Target, a guanylate cyclase domain-containing protein from Sorangium: MITDISAFSSSKLEIGSAVKVPSATVLFVDMRSSTRRAYELGAAKTYITMHSLLPALAHIVAEQNGYIVGFRGDGLFAVFGIDSNGNPSIGAKAVGTACQAGCYMVEAVEAAVNPILEAFDIPGDVAVGVGVDAGEIVITKIGLQGMWEITAYGDAVNRAAKLCSKGSGQVIVSTEAQTNIGTSKNGKLKISKYIPFDDNLFGQVVTSDASLLPAKMSLLG

Starting nanobody: QVQLVESGGGLVQPGGSLRLSCAASGITSDNNVMGWYRQAPGKQRELVARSSYSGRTKYADSVKGRFTISRDNDKSTVYLQMNSLKPEDTAVYYCNIVEVFSIFGDFSTSWGQGTQVTVSS

Modelled complex:
Amino acid sequence: MITDISAFSSSKLEIGSAVKVPSATVLFVDMRSSTRRAYELGAAKTYITMHSLLPALAHIVAEQNGYIVGFRGDGLFAVFGIDSNGNPSIGAKAVGTACQAGCYMVEAVEAAVNPILEAFDIPGDVAVGVGVDAGEIVITKIGLQGMWEITAYGDAVNRAAKLCSKGSGQVIVSTEAQTNIGTSKNGKLKISKYIPFDDNLFGQVVTSDASLLPAKMSLLG
Amino acid sequence: QVQLVESGGGLVQPGGSLRLSCAASGITSDNNVMGWYRQAPGKQRELVARSSYSGRTKYADSVKGRFTISRDNDKSTVYLQMNSLKPEDTAVYYCNIVEVFSIFGDFSTSWGQGTQVTVSS
Repeated sequence: MITDISAFSSSKLEIGSAVKVPSATVLFVDMRSSTRRAYELGAAKTYITMHSLLPALAHIVAEQNGYIVGFRGDGLFAVFGIDSNGNPSIGAKAVGTACQAGCYMVEAVEAAVNPILEAFDIPGDVAVGVGVDAGEIVITKIGLQGMWEITAYGDAVNRAAKLCSKGSGQVIVSTEAQTNIGTSKNGKLKISKYIPFDDNLFGQVVTSDASLLPAKMSLLG
Repeated sequence: QVQLVESGGGLVQPGGSLRLSCAASGITSDNNVMGWYRQAPGKQRELVARSSYSGRTKYADSVKGRFTISRDNDKSTVYLQMNSLKPEDTAVYYCNIVEVFSIFGDFSTSWGQGTQVTVSS
């Protein structure tokens, strides 16, 4: 059960047009040390690793009502806080949900993805970093007839990507976006350490006491 | 699904030993990995040790040389021998199984309810 970008109105764009989304929550997740692992494993085991990792991450996005904008090499990026037409619903108020999704991803990598790899005699040492930010984005269809993709642009996209790069086995949210978590009953989230990630900008590490459980996932159905 | 029953937790002095057991029932795939994870208050759950059906093992760096995982496939049981226990080993220890049906995301996971291990003088 994977939610892709074709499920909301941006998928109906003509090439070169765009939808402005005034408020959205953006999440990036990608694997650490992917170049080194690819050298050590070779193409076949890297292929198996990606097919264990990326569907698990995508499943969590879907369960947390996010929309995947795209798979990006060894990771993906997703948008939360928009409706099925690509319009804001709760926008930046989805930061808590996205952070919880990131915490689920970190645990699923260690407790599901890595064991799956070990069952196939591949080292189960995958780790991911997760970055979260919120703000205005533009969703667009870019390319040529027959050769196009859907993607997103905006400061929130760039900052989430930078935050993603700053941790291993960690979820990092921008300090500005963190204020949207508040004292809500997502109160299983715990905010700690400041992490510099850009000039005069900081993120904070997010952890969760909530038990992770994608108890079951099947791609065969 | 798979039901997991942990036993063997308790209170122990630093330097002591405990042996955890986890019996599984309802396993439907021989391609499975069983293991132990632990969670201390205010921390995320972390790996302790895993063992595949074929006997491939993995340990967290913090427990290497002190803990030994083993499994008895005929009894569907995994064990964790914990020696030279330290106060930082204090946590709830959870048994886990991952049943793998295909590498393409076709798996199931089950967790035990956890058993408390407390290391204090």

The site centres on the target's helix from Glu110 to Phe120, met by the binder's framework and all three CDR loops. CDR3 also reaches a helix around target Ile48 and runs alongside target Pro214 to Leu220. Numbering is sequential along each chain and follows no antibody scheme. All structures and binding outcomes here are computed predictions, not measurements.

## Variant 1

Q: In the starting design's CDR3, what follows from changing aspartate 106 to leucine and serine 108 to isoleucine?

A: The pair is predicted to be roughly neutral. Asp106 rests against target Ser218 and Leu220, whereas Leu106 only grazes Lys216 to Ser218. Ile108 stays as peripheral as the serine, so neither hydrophobic side chain finds much to cover. The starting design remains the current lead.

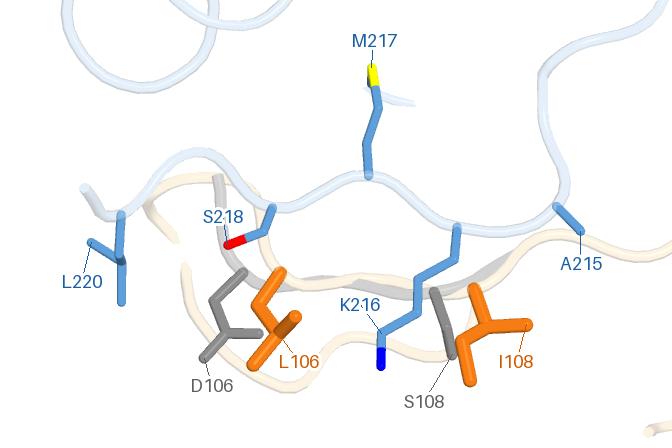
Aspartate 106 to leucine and serine 108 to isoleucine, with old side chains gray, new ones orange, and target Ala215 to Ser218 and Leu220 blue. These views use one predicted model apiece and draw its polar contacts as dashes; some don't hold up in repeat predictions, and the text doesn't count them.

## Variant 2

Q: What does changing arginine 50 to asparagine do in CDR2?

A: It is predicted to be strongly deleterious and is dropped. Arg50 forms salt bridges with target Glu110 and Glu118, hydrogen-bonds to the Glu110 backbone, and lies against Asn114 and Pro115. The variant cannot be placed reliably, but a short, uncharged asparagine probably cannot link the two acids.

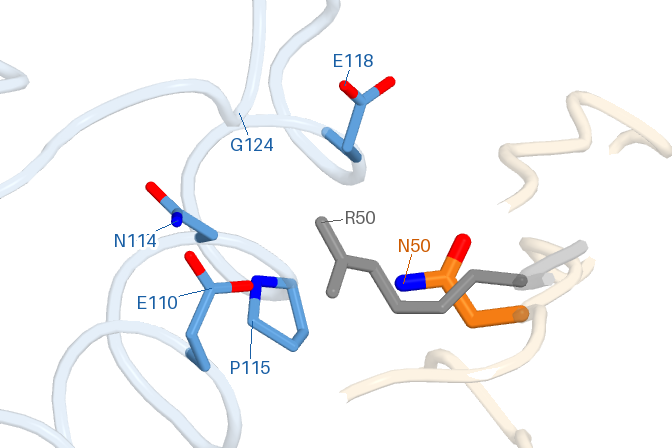
Arginine 50 to asparagine, beside target Glu110, Pro115 and Glu118.

## Variant 3

Q: How does CDR3 take a change of threonine 109 to glutamate?

A: This is predicted to be very harmful, so threonine stays. Thr109 hydrogen-bonds to the backbone of target Pro214 and pairs its main chain with Ala215. No dependable complex emerges for glutamate; its length and charge may be hard to accommodate so near the target's backbone.

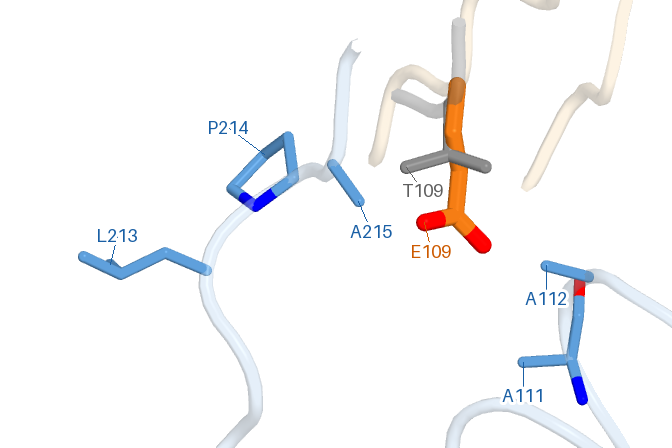
Threonine 109 to glutamate, near target Leu213, Pro214 and Ala215.

## Variant 4

Q: Back in CDR2, what about arginine 50 to isoleucine?

A: Isoleucine is predicted to be severely deleterious, and the current lead stands. The bound arrangement is again uncertain. With both a polar and a hydrophobic replacement faring badly, arginine's charge and reach seem to be what matter.

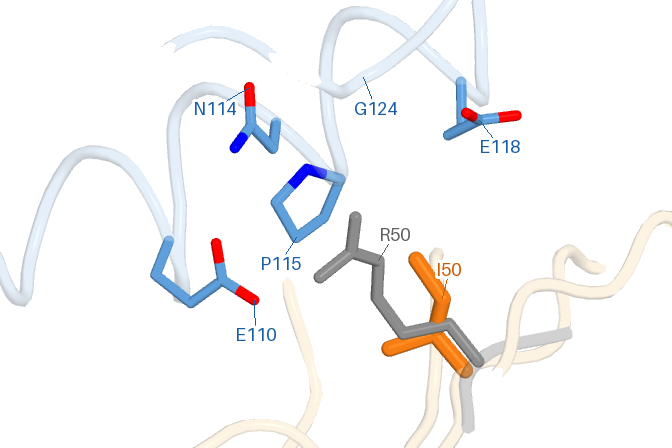
Arginine 50 to isoleucine, with target Glu110, Asn114 and Glu118.

## Variant 5

Q: What comes of changing phenylalanine 104 to tyrosine in CDR3?

A: The added hydroxyl is predicted to be essentially harmless, with no clear gain. Phe104 sits against target Tyr47 and His51, while Tyr104 only brushes Tyr47 and Leu220. Binder Phe107 also loses its backbone bond to target Met217. These losses apparently cost little, but phenylalanine is retained.

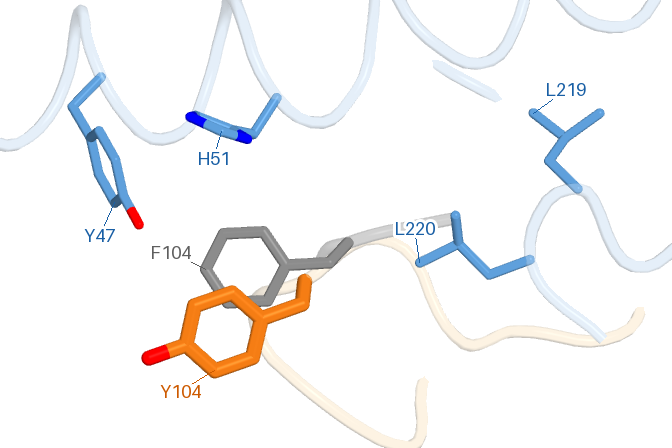
Phenylalanine 104 to tyrosine, by target Tyr47, His51 and Leu220.

## Variant 6

Q: Next door, what is the effect of isoleucine 103 to proline?

A: Proline is predicted to be beneficial, and this variant becomes the current lead. It touches target Ile48 and Phe120, as isoleucine does. Binder Arg45 gains contact with target Leu213, while binder Phe107 and Thr109 lose their backbone bonds to target Met217 and Ala215. The contacts do not explain the gain; proline's ring may restrict the loop to a suitable shape.

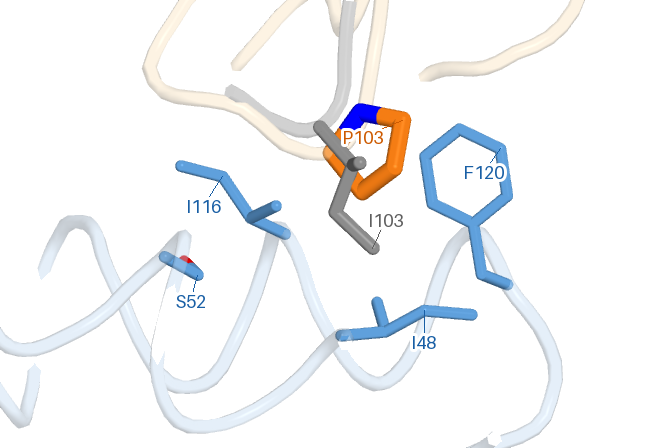
Isoleucine 103 to proline, beside target Ile48 and Phe120.

## Variant 7

Q: What results from combining arginine 56 to threonine in CDR2 with phenylalanine 107 to alanine in CDR3?

A: Together they are predicted to be about neutral, and neither is kept. Thr56 gives up a salt bridge to target Asp121 and finds no lasting partner. Ala107 loses the ring's packing against target Ala112, Met217 and Ser218, but still touches Ile116 and bonds through its backbone to Ser218. New packing between binder Arg50 and target Glu118 may partly compensate.

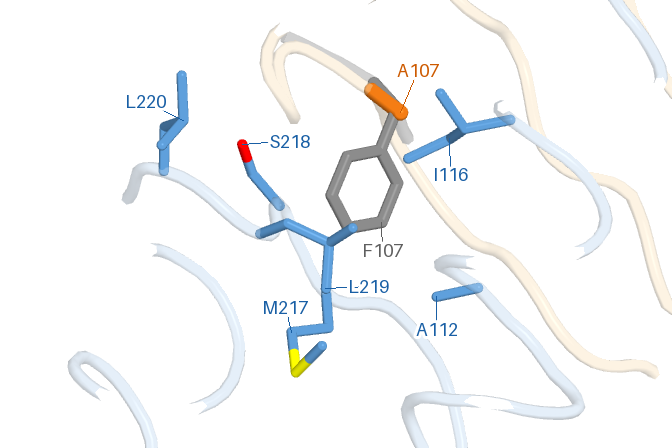
Phenylalanine 107 to alanine, among target Ala112, Ile116, Met217 and Ser218.

## Variant 8

Q: Within CDR2, how do arginine 56 to leucine and lysine 58 to arginine fare together?

A: The combination is predicted to be helpful, and both changes join the current lead. Leu56 trades the salt bridge for packing against target Glu118 and Asp121. Arg58 keeps lysine's hydrogen bond to the target's Gly124 backbone and also lies against Gly124 and Asp125. Binder Ser54 now bonds to target Asp121, and binder Val33 reaches target Glu118. Broader contact plausibly explains the gain, though neither change can be credited alone.

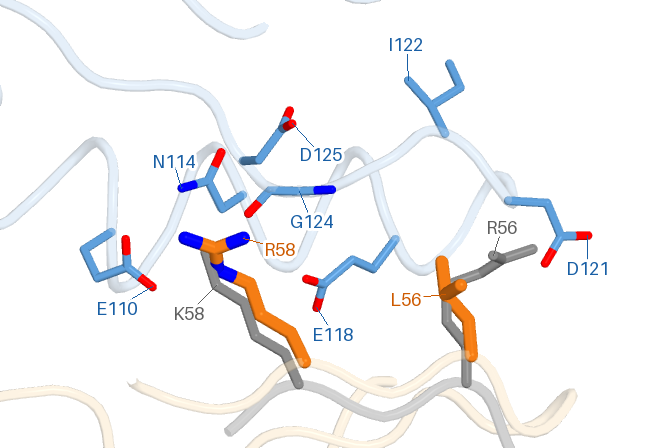
Arginine 56 to leucine and lysine 58 to arginine, with target Glu118, Asp121, Gly124 and Asp125.

## Variant 9

Q: What does serine 108 to methionine do in CDR3?

A: It is predicted to be roughly neutral and is not adopted. Ser108 has no consistent partner in the current lead, while methionine reaches target Lys216. Leaning on a flexible lysine probably adds little.

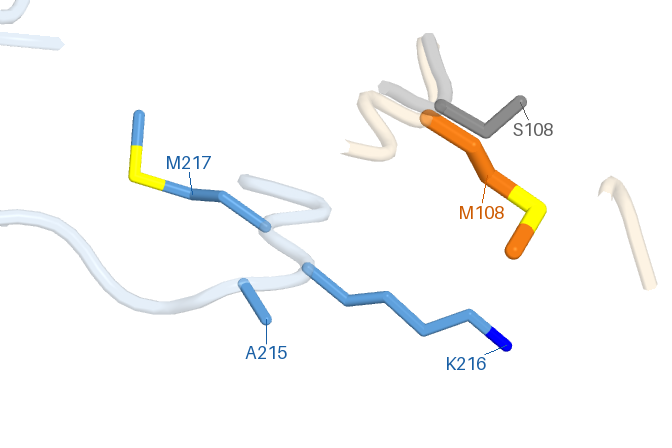
Serine 108 to methionine, alongside target Ala215, Lys216 and Met217.

## Variant 10

Q: In the same loop, what follows from glycine 105 to leucine?

A: This change is predicted to be beneficial and is carried forward. Glycine only skims target Leu219, whereas leucine nestles against Pro55, Ala56, Met217 and Leu219. Covering this hydrophobic patch likely outweighs the loss of a hydrogen bond from binder Gln44 to the target's Ser208 backbone.

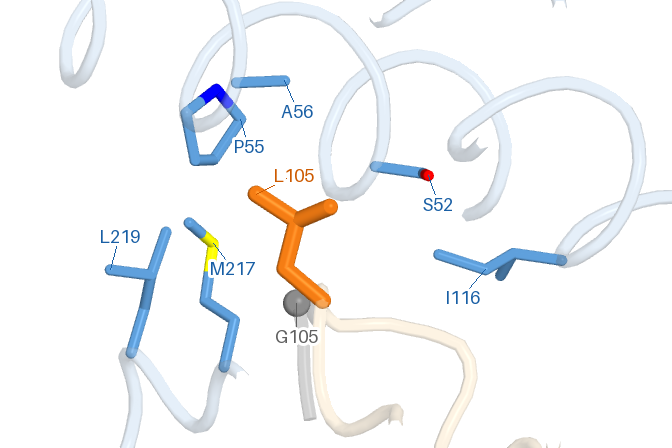
Glycine 105 to leucine, among target Pro55, Ala56, Met217 and Leu219.

## Variant 11

Q: Near the base of CDR3, how does valine 98 to alanine fare?

A: Alanine is predicted to be harmful, so valine stays. Val98 presses on target Pro115, which the shorter side chain scarcely reaches. Binder Ser108 and Thr109 also lose the packing they have in the current lead against target Lys216 and Ala215, suggesting that valine helps support the loop.

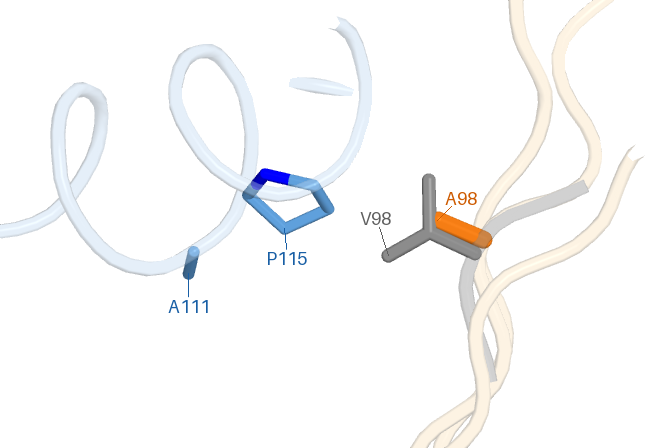
Valine 98 to alanine, near target Ala111 and Pro115.

## Variant 12

Q: What happens in CDR3 with serine 108 to tryptophan?

A: The large ring is predicted to be harmless but offers no clear advantage, leaving the current lead unchanged. Both side chains contact target Lys216, and the backbone of binder Pro103 gains a hydrogen bond to target Ser52. As with methionine, extra bulk here seems to matter little.

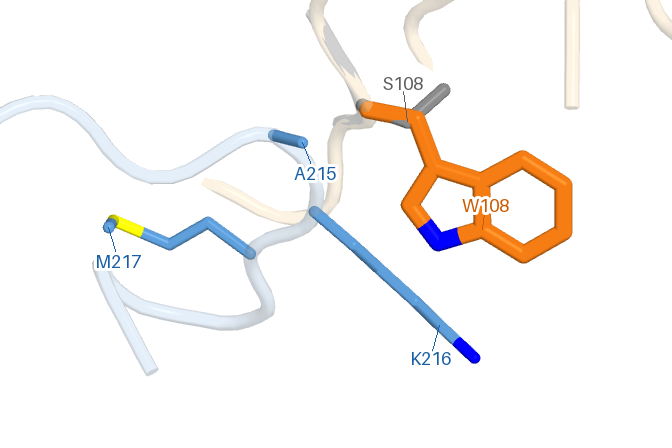
Serine 108 to tryptophan, beside target Ala215, Lys216 and Met217.

## Variant 13

Q: One residue along, what about threonine 109 to asparagine?

A: Asparagine is predicted to be about neutral and is not kept. It preserves the main-chain bond to target Ala215 while losing threonine's packing there. Set beside the glutamate result, this suggests that a compact, uncharged residue suits the position.

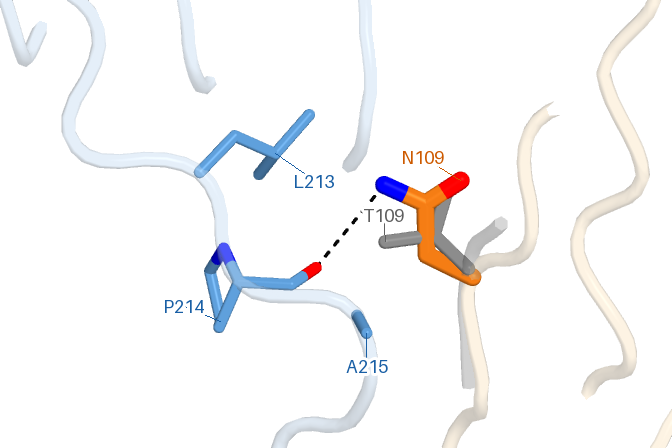
Threonine 109 to asparagine, by target Leu213, Pro214 and Ala215.

## Variant 14

Q: How does CDR3 respond to phenylalanine 107 to tryptophan?

A: The change is predicted to be deleterious and is set aside. Both rings meet target Ala112, Ile116 and Met217, the backbone bond to Met217 persists, and binder Pro103 gains a bond to target Ser52. These contacts leave the decline unexplained, though the larger ring may fit with some strain.

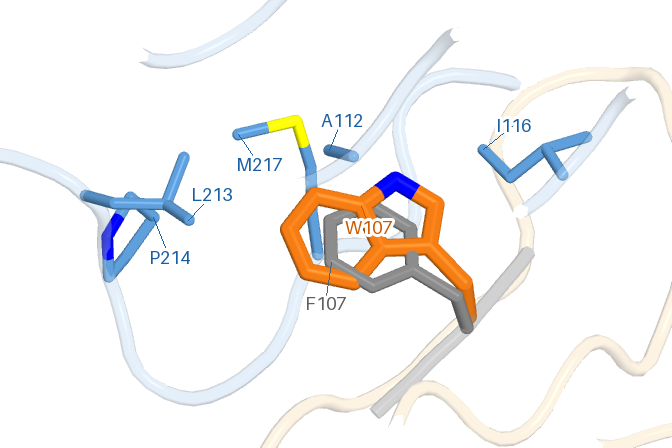
Phenylalanine 107 to tryptophan, among target Ala112, Ile116 and Met217.

## The design and its lessons

The best design overall: QVQLVESGGGLVQPGGSLRLSCAASGITSDNNVMGWYRQAPGKQRELVARSSYSGLTRYADSVKGRFTISRDNDKSTVYLQMNSLKPEDTAVYYCNIVEVFSPFLDFSTSWGQGTQVTVSS

It carries arginine 56 to leucine, lysine 58 to arginine, isoleucine 103 to proline and glycine 105 to leucine. Together these are predicted to be highly beneficial relative to the start, and the interface is modelled with confidence.

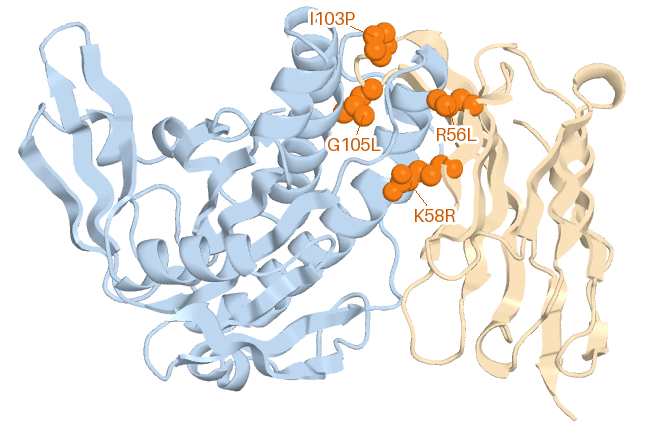
The final complex, with the target pale blue, the binder pale orange and the changed side chains as orange spheres.

Against the target's central helix, the predictions favor binder Arg50 linking target Glu110 and Glu118, with binder Val98 covering target Pro115. Binder Val33, Tyr37, Leu47, Val100 and Trp111 also line this helix, though they are untested. Around its end, binder Leu56 and Arg58 are favored as a pair.

In CDR3, the predictions favor proline at 103, leucine at 105 on the hydrophobic patch, and a compact, uncharged residue at 109 beside the target's backbone. Position 104 accepts phenylalanine or tyrosine, and added hydrophobic bulk at 106 and 108 brings no evident gain. The changes they advise against are replacing Arg50, shrinking Val98, placing glutamate at 109 and enlarging Phe107 to tryptophan.